# Side-chain edits to a nanobody against a rhizobial DUF982 protein

A surface that mixes greasy and charged side chains poses a chemical problem: a binder must cover the nonpolar parts without stripping water from charges it cannot pair. The site examined here, on a DUF982 domain-containing protein from the Rhizobium/Agrobacterium group, set leucine, isoleucine and methionine among acidic residues on a largely helical face. All structures and effects were computed, and none was measured experimentally.

Target sequence: MSISWNIPVELQFPSSGRVSVSGPQEALDYLLAIWPTEDGELYMKCKAACMEALEGVTPVEEARTIFQSAAAEVGIGLGPNQVRPS

Starting nanobody (VHH): QVQLQESGGGLVQPGGSLRLSCAASGRTDGVLLMSWFRQAPGKEREFVATAAFQTGKNFYADSVQGRFTVSRDNAKNTVYLQMNSLKPEDTAVYYCAIIILTEISEVAQYWGQGTQVTVSS

Modelled complex:
């Protein structure tokens, strides 16, 4: 039973392509492993928010909002109009 | 507090294979990632591969995708890097790194000493 968001966040990495991130643990993995930068203001806030959501300190959907902002900061976010076709 | 020991490096011909190991010891509660980096002479250290311990996801640099595989031992904090189809440009010192959740939403990163991989015809 993993903590997940109601709606996954879709990202487009330049090299790794499109991925769907379902919750704060997966988000933290991307932030720590392959994020395009390690010094953005929203990057730092998002790492903290994801860890706090996993600890039950922060609402999980708030971490999602910050994660979307962190993705936009580095130019890999996809808007709602660009979600993966079904 | 955390010690990393790499092993398995050596000299191999192009097209050959090697398997690197990295064992973590000490205070290893809370492992998030174990990663491989490499550094060739005169170049910056570069990312190679990562194993995420909580989700089981693996991440690879483009230059090694499809040739290298990271895996881990379920019983301990050990990761392996299986390197196939080796090329001369893979020659480098390979470093293991670990990221651990320490306390109160903080992480710490530790590095090993490195193991030499040389791919030469």
């Amino acid at each position: 039973m993993s903590i997940s968001w109601n709606i996954p966040v879709e990202l487009q990495f330049p090299s790794s392509g499109r991925v769907s991130v379902s919750g704060p643990q997966e988000a933290l993995d991307y932030l720590l492993a392959i994020w395009p930068t390690e010094d953005g203001e929203l990057y730092m806030k998002c790492k903290a928010a994801c860890m706090e959501a996993l600890e039950g300190v922060t609402p999980v959907e708030e971490a999602r909002t910050i994660f979307q902002s962190a993705a936009a900061e580095v130019g890999i976010g996809l808007g709602p109009n660009q979600v993966r076709p079904s | 507090q955390v010690q990393l020991q790499e092993s398995g490096g050596g000299l191999v011909q192009p097209g050959g294979s090697l398997r690197l190991s990295c064992a973590a010891s000490g205070r290893t509660d809370g492992v998030l990632l174990m990663s491989w980096f490499r550094q060739a002479p005169g170049k910056e250290r570069e990312f190679v591969a990562t194993a995420a311990f909580q989700t089981g996801k693996n991440f690879y640099a483009d230059s090694v995708q499809g040739r290298f595989t990271v895996s881990r031992d379920n019983a301990k904090n050990t990761v392996y890097l299986q390197m196939n189809s080796l090329k001369p440009e893979d020659t480098a010192v390979y470093y293991c790194a670990i990221i651990i959740l320490t306390e109160i939403s903080e992480v710490a990163q530790y590095w090993g000493q490195g193991t030499q991989v040389t791919v030469s015809s």

Residues were numbered sequentially along each chain, not by an antibody scheme. Every edit was to the binder, and each mutant was compared with the parent sequence, meaning the best design up to that point.

## T55→S + F59→Y

In terms of predicted binding, T55→S + F59→Y was a step backward from the parent sequence. In CDR2, T55 had lain against target Q25 and D29, hydrogen-bonding to the latter, while F59 had covered target D29, Y30, A33 and I34. The edits removed a methyl group and added a hydroxyl, but the mutant could not be placed reliably, leaving the cause unresolved.

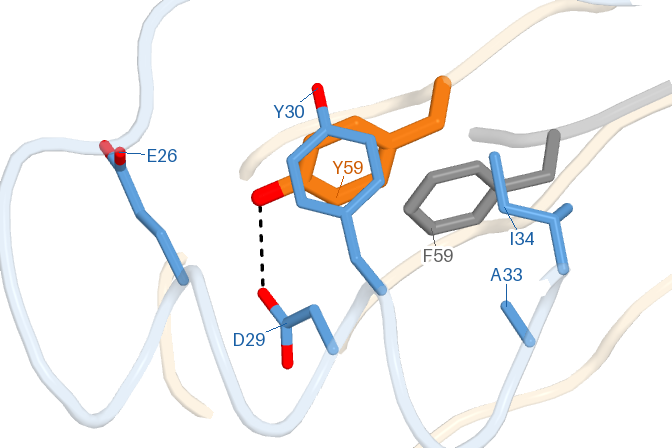
F59→Y beside target D29, Y30, A33 and I34, with the old side chain gray, the new one orange and target residues blue. These views use one predicted model apiece and draw its polar contacts as dashes; some don't hold up in repeat predictions, and the text doesn't count them.

## L32→A + L33→V

In a word, the prediction for L32→A + L33→V was worse, and by a wide margin. In CDR1, binder L32 had only grazed target L28 and L32, whereas binder L33 had rested on target L32 and A33. No dependable pose emerged, although shortening both leucines may have left this nonpolar patch poorly covered.

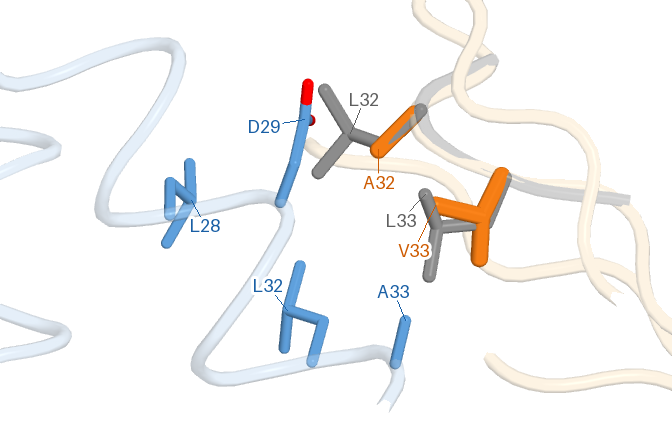
L32→A + L33→V, overlaid on the parent pose, near target L28, D29, L32 and A33.

## F59→V + S105→W

F59→V + S105→W gave a binder predicted to be looser than the parent sequence. Valine removed the ring lying across target Y30 and I34, and tryptophan added bulk where CDR3 S105 had brushed target A48, M51 and E52. The pose was uncertain, so neither edit could be singled out.

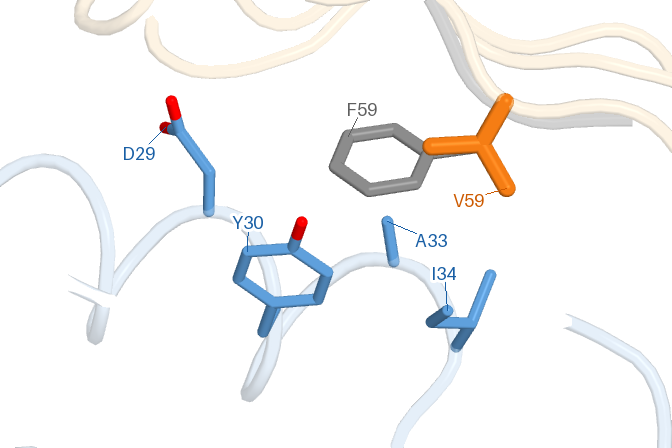
F59→V, overlaid on the parent pose, near target D29, Y30, A33 and I34.

## A52→S + S105→N

Per the model, A52→S + S105→N probably impaired recognition of the target severely. CDR2 A52 had sat against target D29, while S105 had made only marginal contact. With no trustworthy pose, contacts could not explain why such modest edits cost so much.

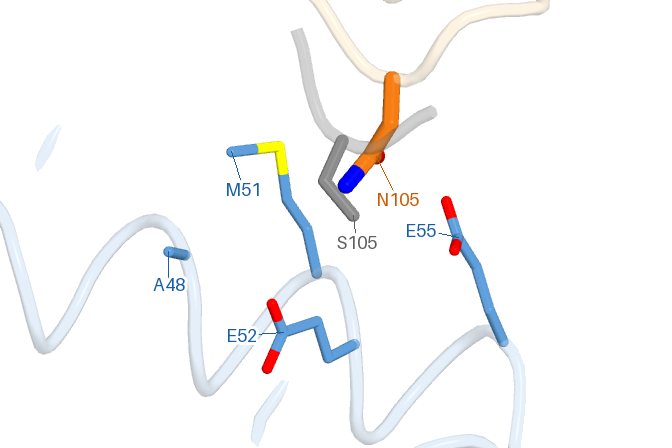
S105→N, overlaid on the parent pose, near target A48, M51, E52 and E55.

## L101→Y + Q109→R

L101→Y + Q109→R greatly strengthened the predicted interaction with the target. In CDR3, Q109 had lacked a steady partner, whereas R109 formed a salt bridge with target E38 and a hydrogen bond to the backbone of target L32. Position 101 exchanged a glancing contact with target M51 for one with target L28.

Elsewhere, framework D62 gained a backbone hydrogen bond with target S15, and binder T55 lost its bond to target D29. Arginine's long reach and multiple donors offered a plausible explanation, though the edits were not separated. Both were carried forward.

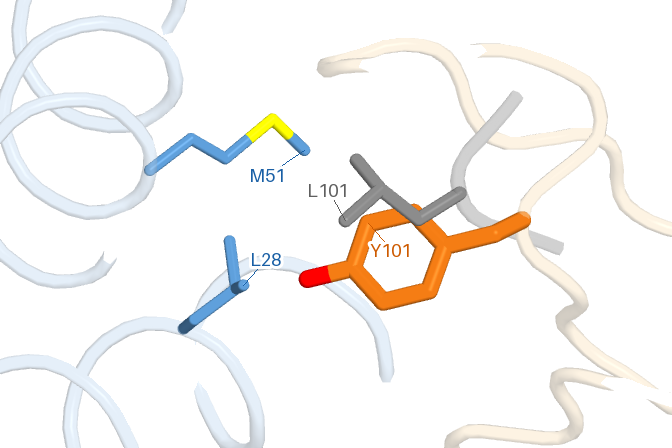
L101→Y near target L28 and M51.

## Q54→H + V107→F

For Q54→H + V107→F, computed binding to the target was higher. CDR2 H54 kept the contact with target Q25. In CDR3, V107 had reached only target M51, but F107 spanned target L28, L32, K47 and M51, and binder Y101 now also lay against that methionine. The ring plausibly filled a nonpolar patch too broad for valine, although histidine may have contributed. Both edits entered the parent sequence.

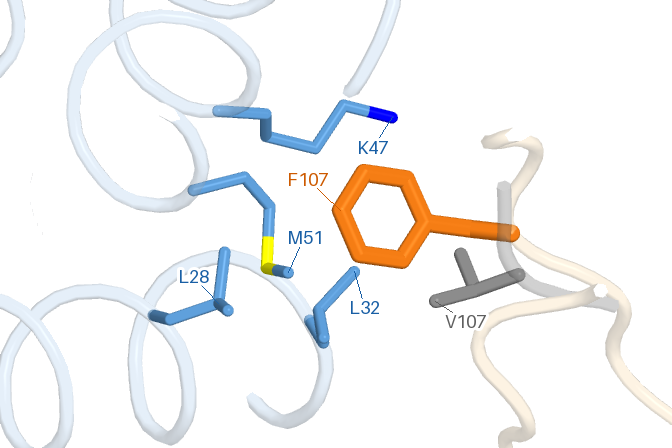
V107→F among target L28, L32, K47 and M51.

## L32→I + K57→L

L32→I + K57→L was a step back in predicted binding. Binder I32 sat more closely against target L28 and L32. CDR2 L57 touched target E26 and Y30 but lacked the salt bridge that lysine had made with E26. Binder D62 also lost contacts with target S15, S16 and G17. The lost polar interactions may have outweighed the added packing.

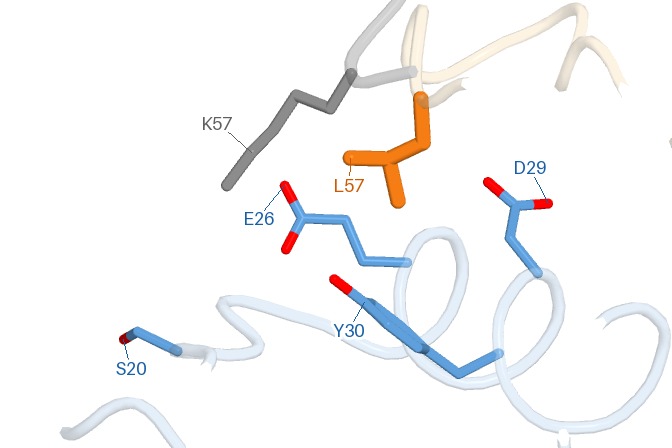
K57→L near target S20, E26, D29 and Y30.

## I99→M + Y101→H

The modelled verdict on I99→M + Y101→H was much worse. Both CDR3 positions kept their partners, target L32 and M51 respectively, so local contacts did not explain the drop. Binder D62 lost contacts along target S15 to G17, which suggested a shift in how the nanobody sat.

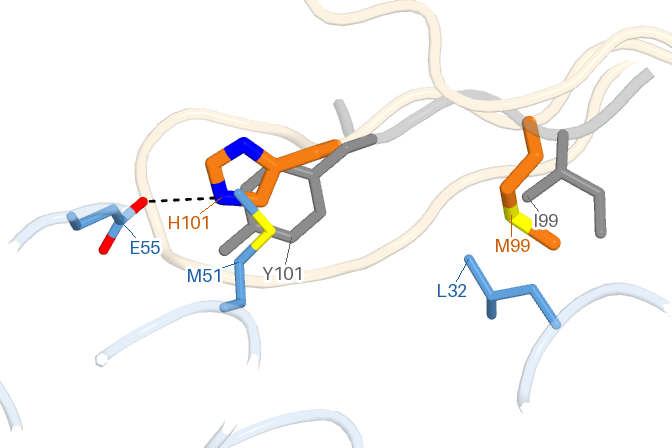
I99→M + Y101→H near target L32, M51 and E55.

## L32→I + A52→G

With L32→I + A52→G, the binder was predicted to be far looser than the parent sequence. Both original residues had touched the target only lightly, near its D29. Glycine could have made CDR2 more flexible, but no reliable pose was available to support that idea.

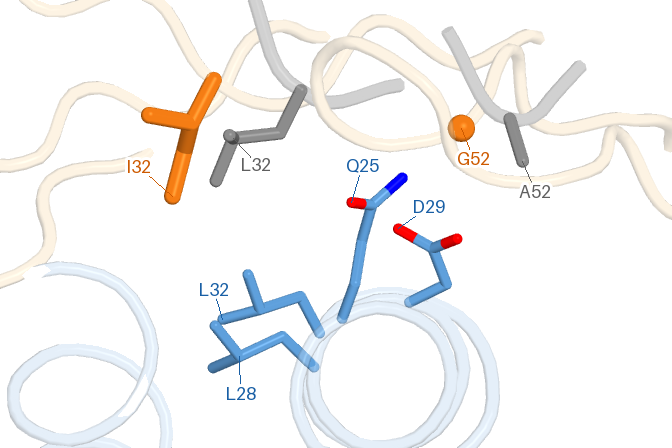
L32→I + A52→G near target Q25, L28, D29 and L32.

## L32→Y + T55→R

According to the model, L32→Y + T55→R probably weakened recognition substantially. Binder Y32 hydrogen-bonded to target Q25 and D29, where leucine had made only slight contact. However, R55 largely gave up threonine's hold on target Q25, binder H54 lost that residue too, and binder F107 lost target K47. The larger side chains may have displaced their neighbours.

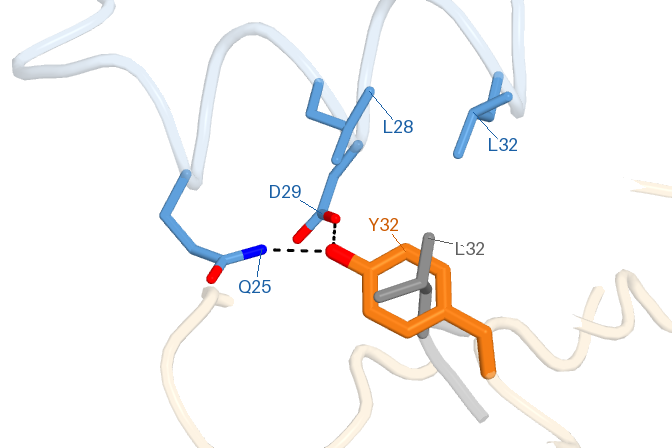
L32→Y near target Q25, L28, D29 and L32.

## L32→R + F107→W

L32→R + F107→W weakened the computed interaction. Binder R32 gained hydrogen bonds to target Q25 and a salt bridge with target D29. Of phenylalanine's partners, however, W107 retained only target L32, and binder H54 again lost target Q25. The larger indole apparently fitted the nonpolar patch less well, and the new polar contacts did not rescue the mutant.

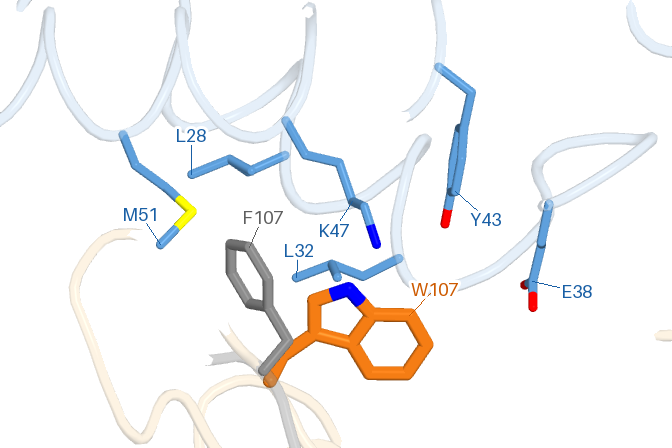
F107→W near target L28, L32, K47 and M51.

## F107→M + R109→K

For F107→M + R109→K, predicted binding was much lower. M107 kept target L32 and M51 but lost L28 and K47. K109 preserved the positive charge, yet held neither target E38 nor the backbone of target L32. Ring shape and guanidinium geometry may both have mattered, but their shares could not be separated.

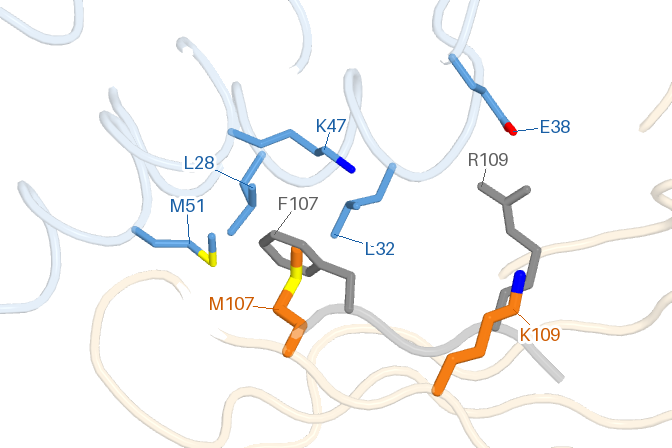
F107→M + R109→K near target L28, L32, E38, K47 and M51.

## Y101→F + F107→R

In terms of modelled binding, Y101→F + F107→R was a long step backward. F101 still lay against target M51. R107 left the nonpolar patch and formed a salt bridge with target E38 instead. Uncovering that patch seemed the likelier cause, though the missing tyrosine hydroxyl could not be excluded.

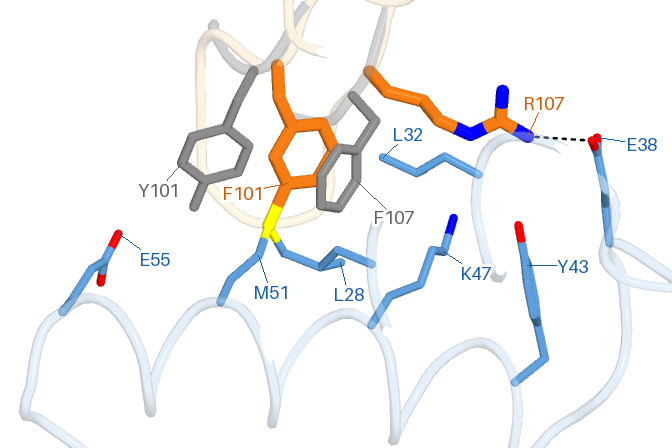
Y101→F + F107→R near target L28, L32, E38, K47 and M51.

## L32→V + F59→R

Summed up briefly, the prediction for L32→V + F59→R was far worse. Valine shortened a lightly engaged CDR1 residue, while arginine put a charge where the ring had covered target Y30, A33 and I34. As with the other mutants at binder position 59, the pose was unreliable, which hinted that phenylalanine helped seat the binder.

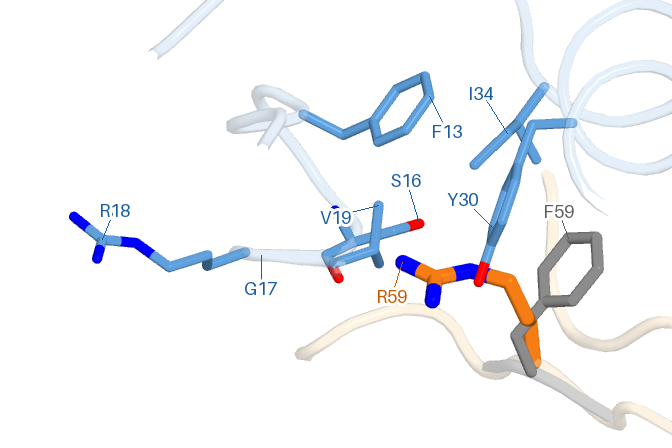
F59→R, overlaid on the parent pose, near target S16, R18, Y30 and I34.

## K57→Y + Y101→R

K57→Y + Y101→R yielded a binder expected to be much looser than the parent sequence. Y57 replaced the salt bridge to target E26 with a hydrogen bond and added contact with target Y30. R101 kept target M51 and paired with target E55. The new ion pair apparently did not offset losing the old one, together with binder D62's contacts at target S15 and S16.

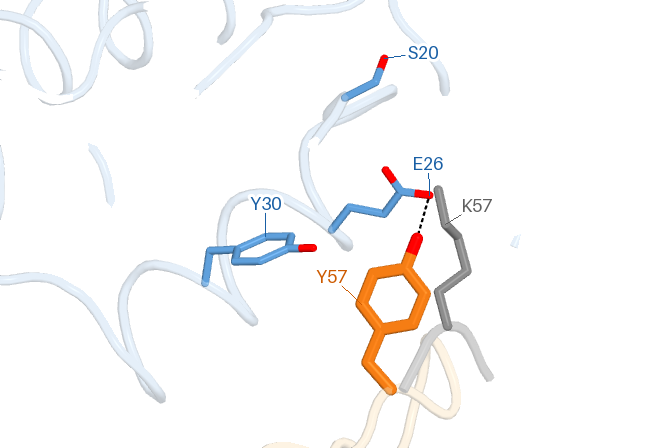
K57→Y near target S20, E26 and Y30.

## Y101→D + R109→K

By the model's account, Y101→D + R109→K probably damaged recognition heavily. D101 still touched target M51 but brought a negative charge close to target E55, where repulsion was plausible. K109 again found no steady partner, and binder D62 lost contacts with target S15 to G17.

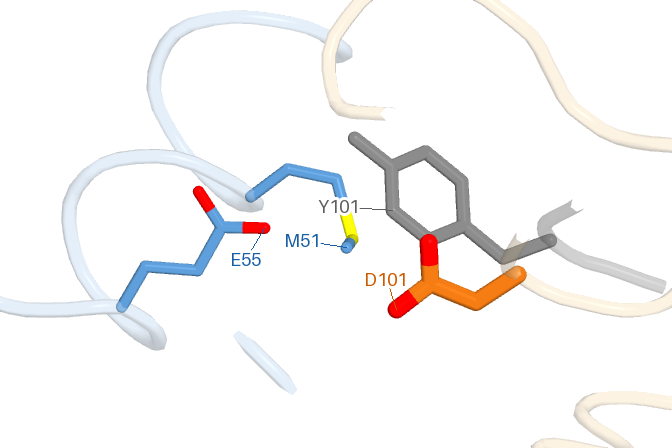
Y101→D near target M51 and E55.

## Final design and the preferences of the site

The best design carried Q54→H + L101→Y + V107→F + Q109→R. It was predicted to bind far better than the starting nanobody, with a confidently modelled interface.

Final sequence: QVQLQESGGGLVQPGGSLRLSCAASGRTDGVLLMSWFRQAPGKEREFVATAAFHTGKNFYADSVQGRFTVSRDNAKNTVYLQMNSLKPEDTAVYYCAIIIYTEISEFARYWGQGTQVTVSS

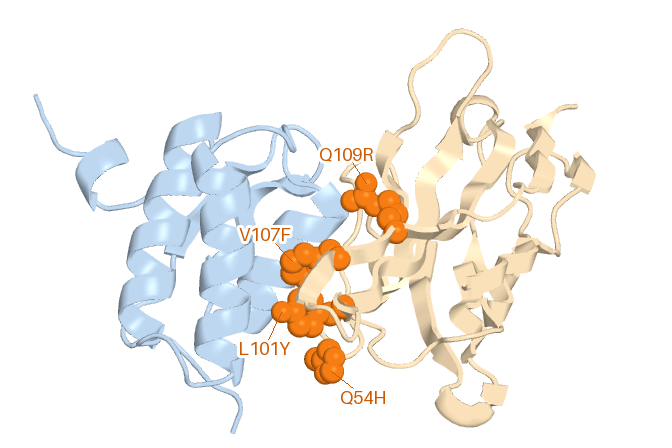
The final complex, with the target pale blue, the binder pale orange and side chains differing from the start as orange spheres.

Since every mutant combined edits, preferences at single positions remained inferences. The predictions favored nonpolar cover of the target helices: binder F107 across target L28, L32, K47 and M51, and binder F59 across target Y30, A33 and I34. Binder F47, I99 and Y101 extended this cover to target I34, L32 and M51, respectively.

Around that core, the predictions favored binder R109 at target E38 and the nearby backbone, K57 at target E26, and D62 along target S15 to G17, with binder H54 and T55 resting on target Q25. They disfavored mutants that replaced either central phenylalanine, substituted lysine for R109, altered binder L32 or placed an acid beside target E55. New hydrogen bonds and salt bridges brought no predicted gain when they came with the loss of established contacts at these anchors.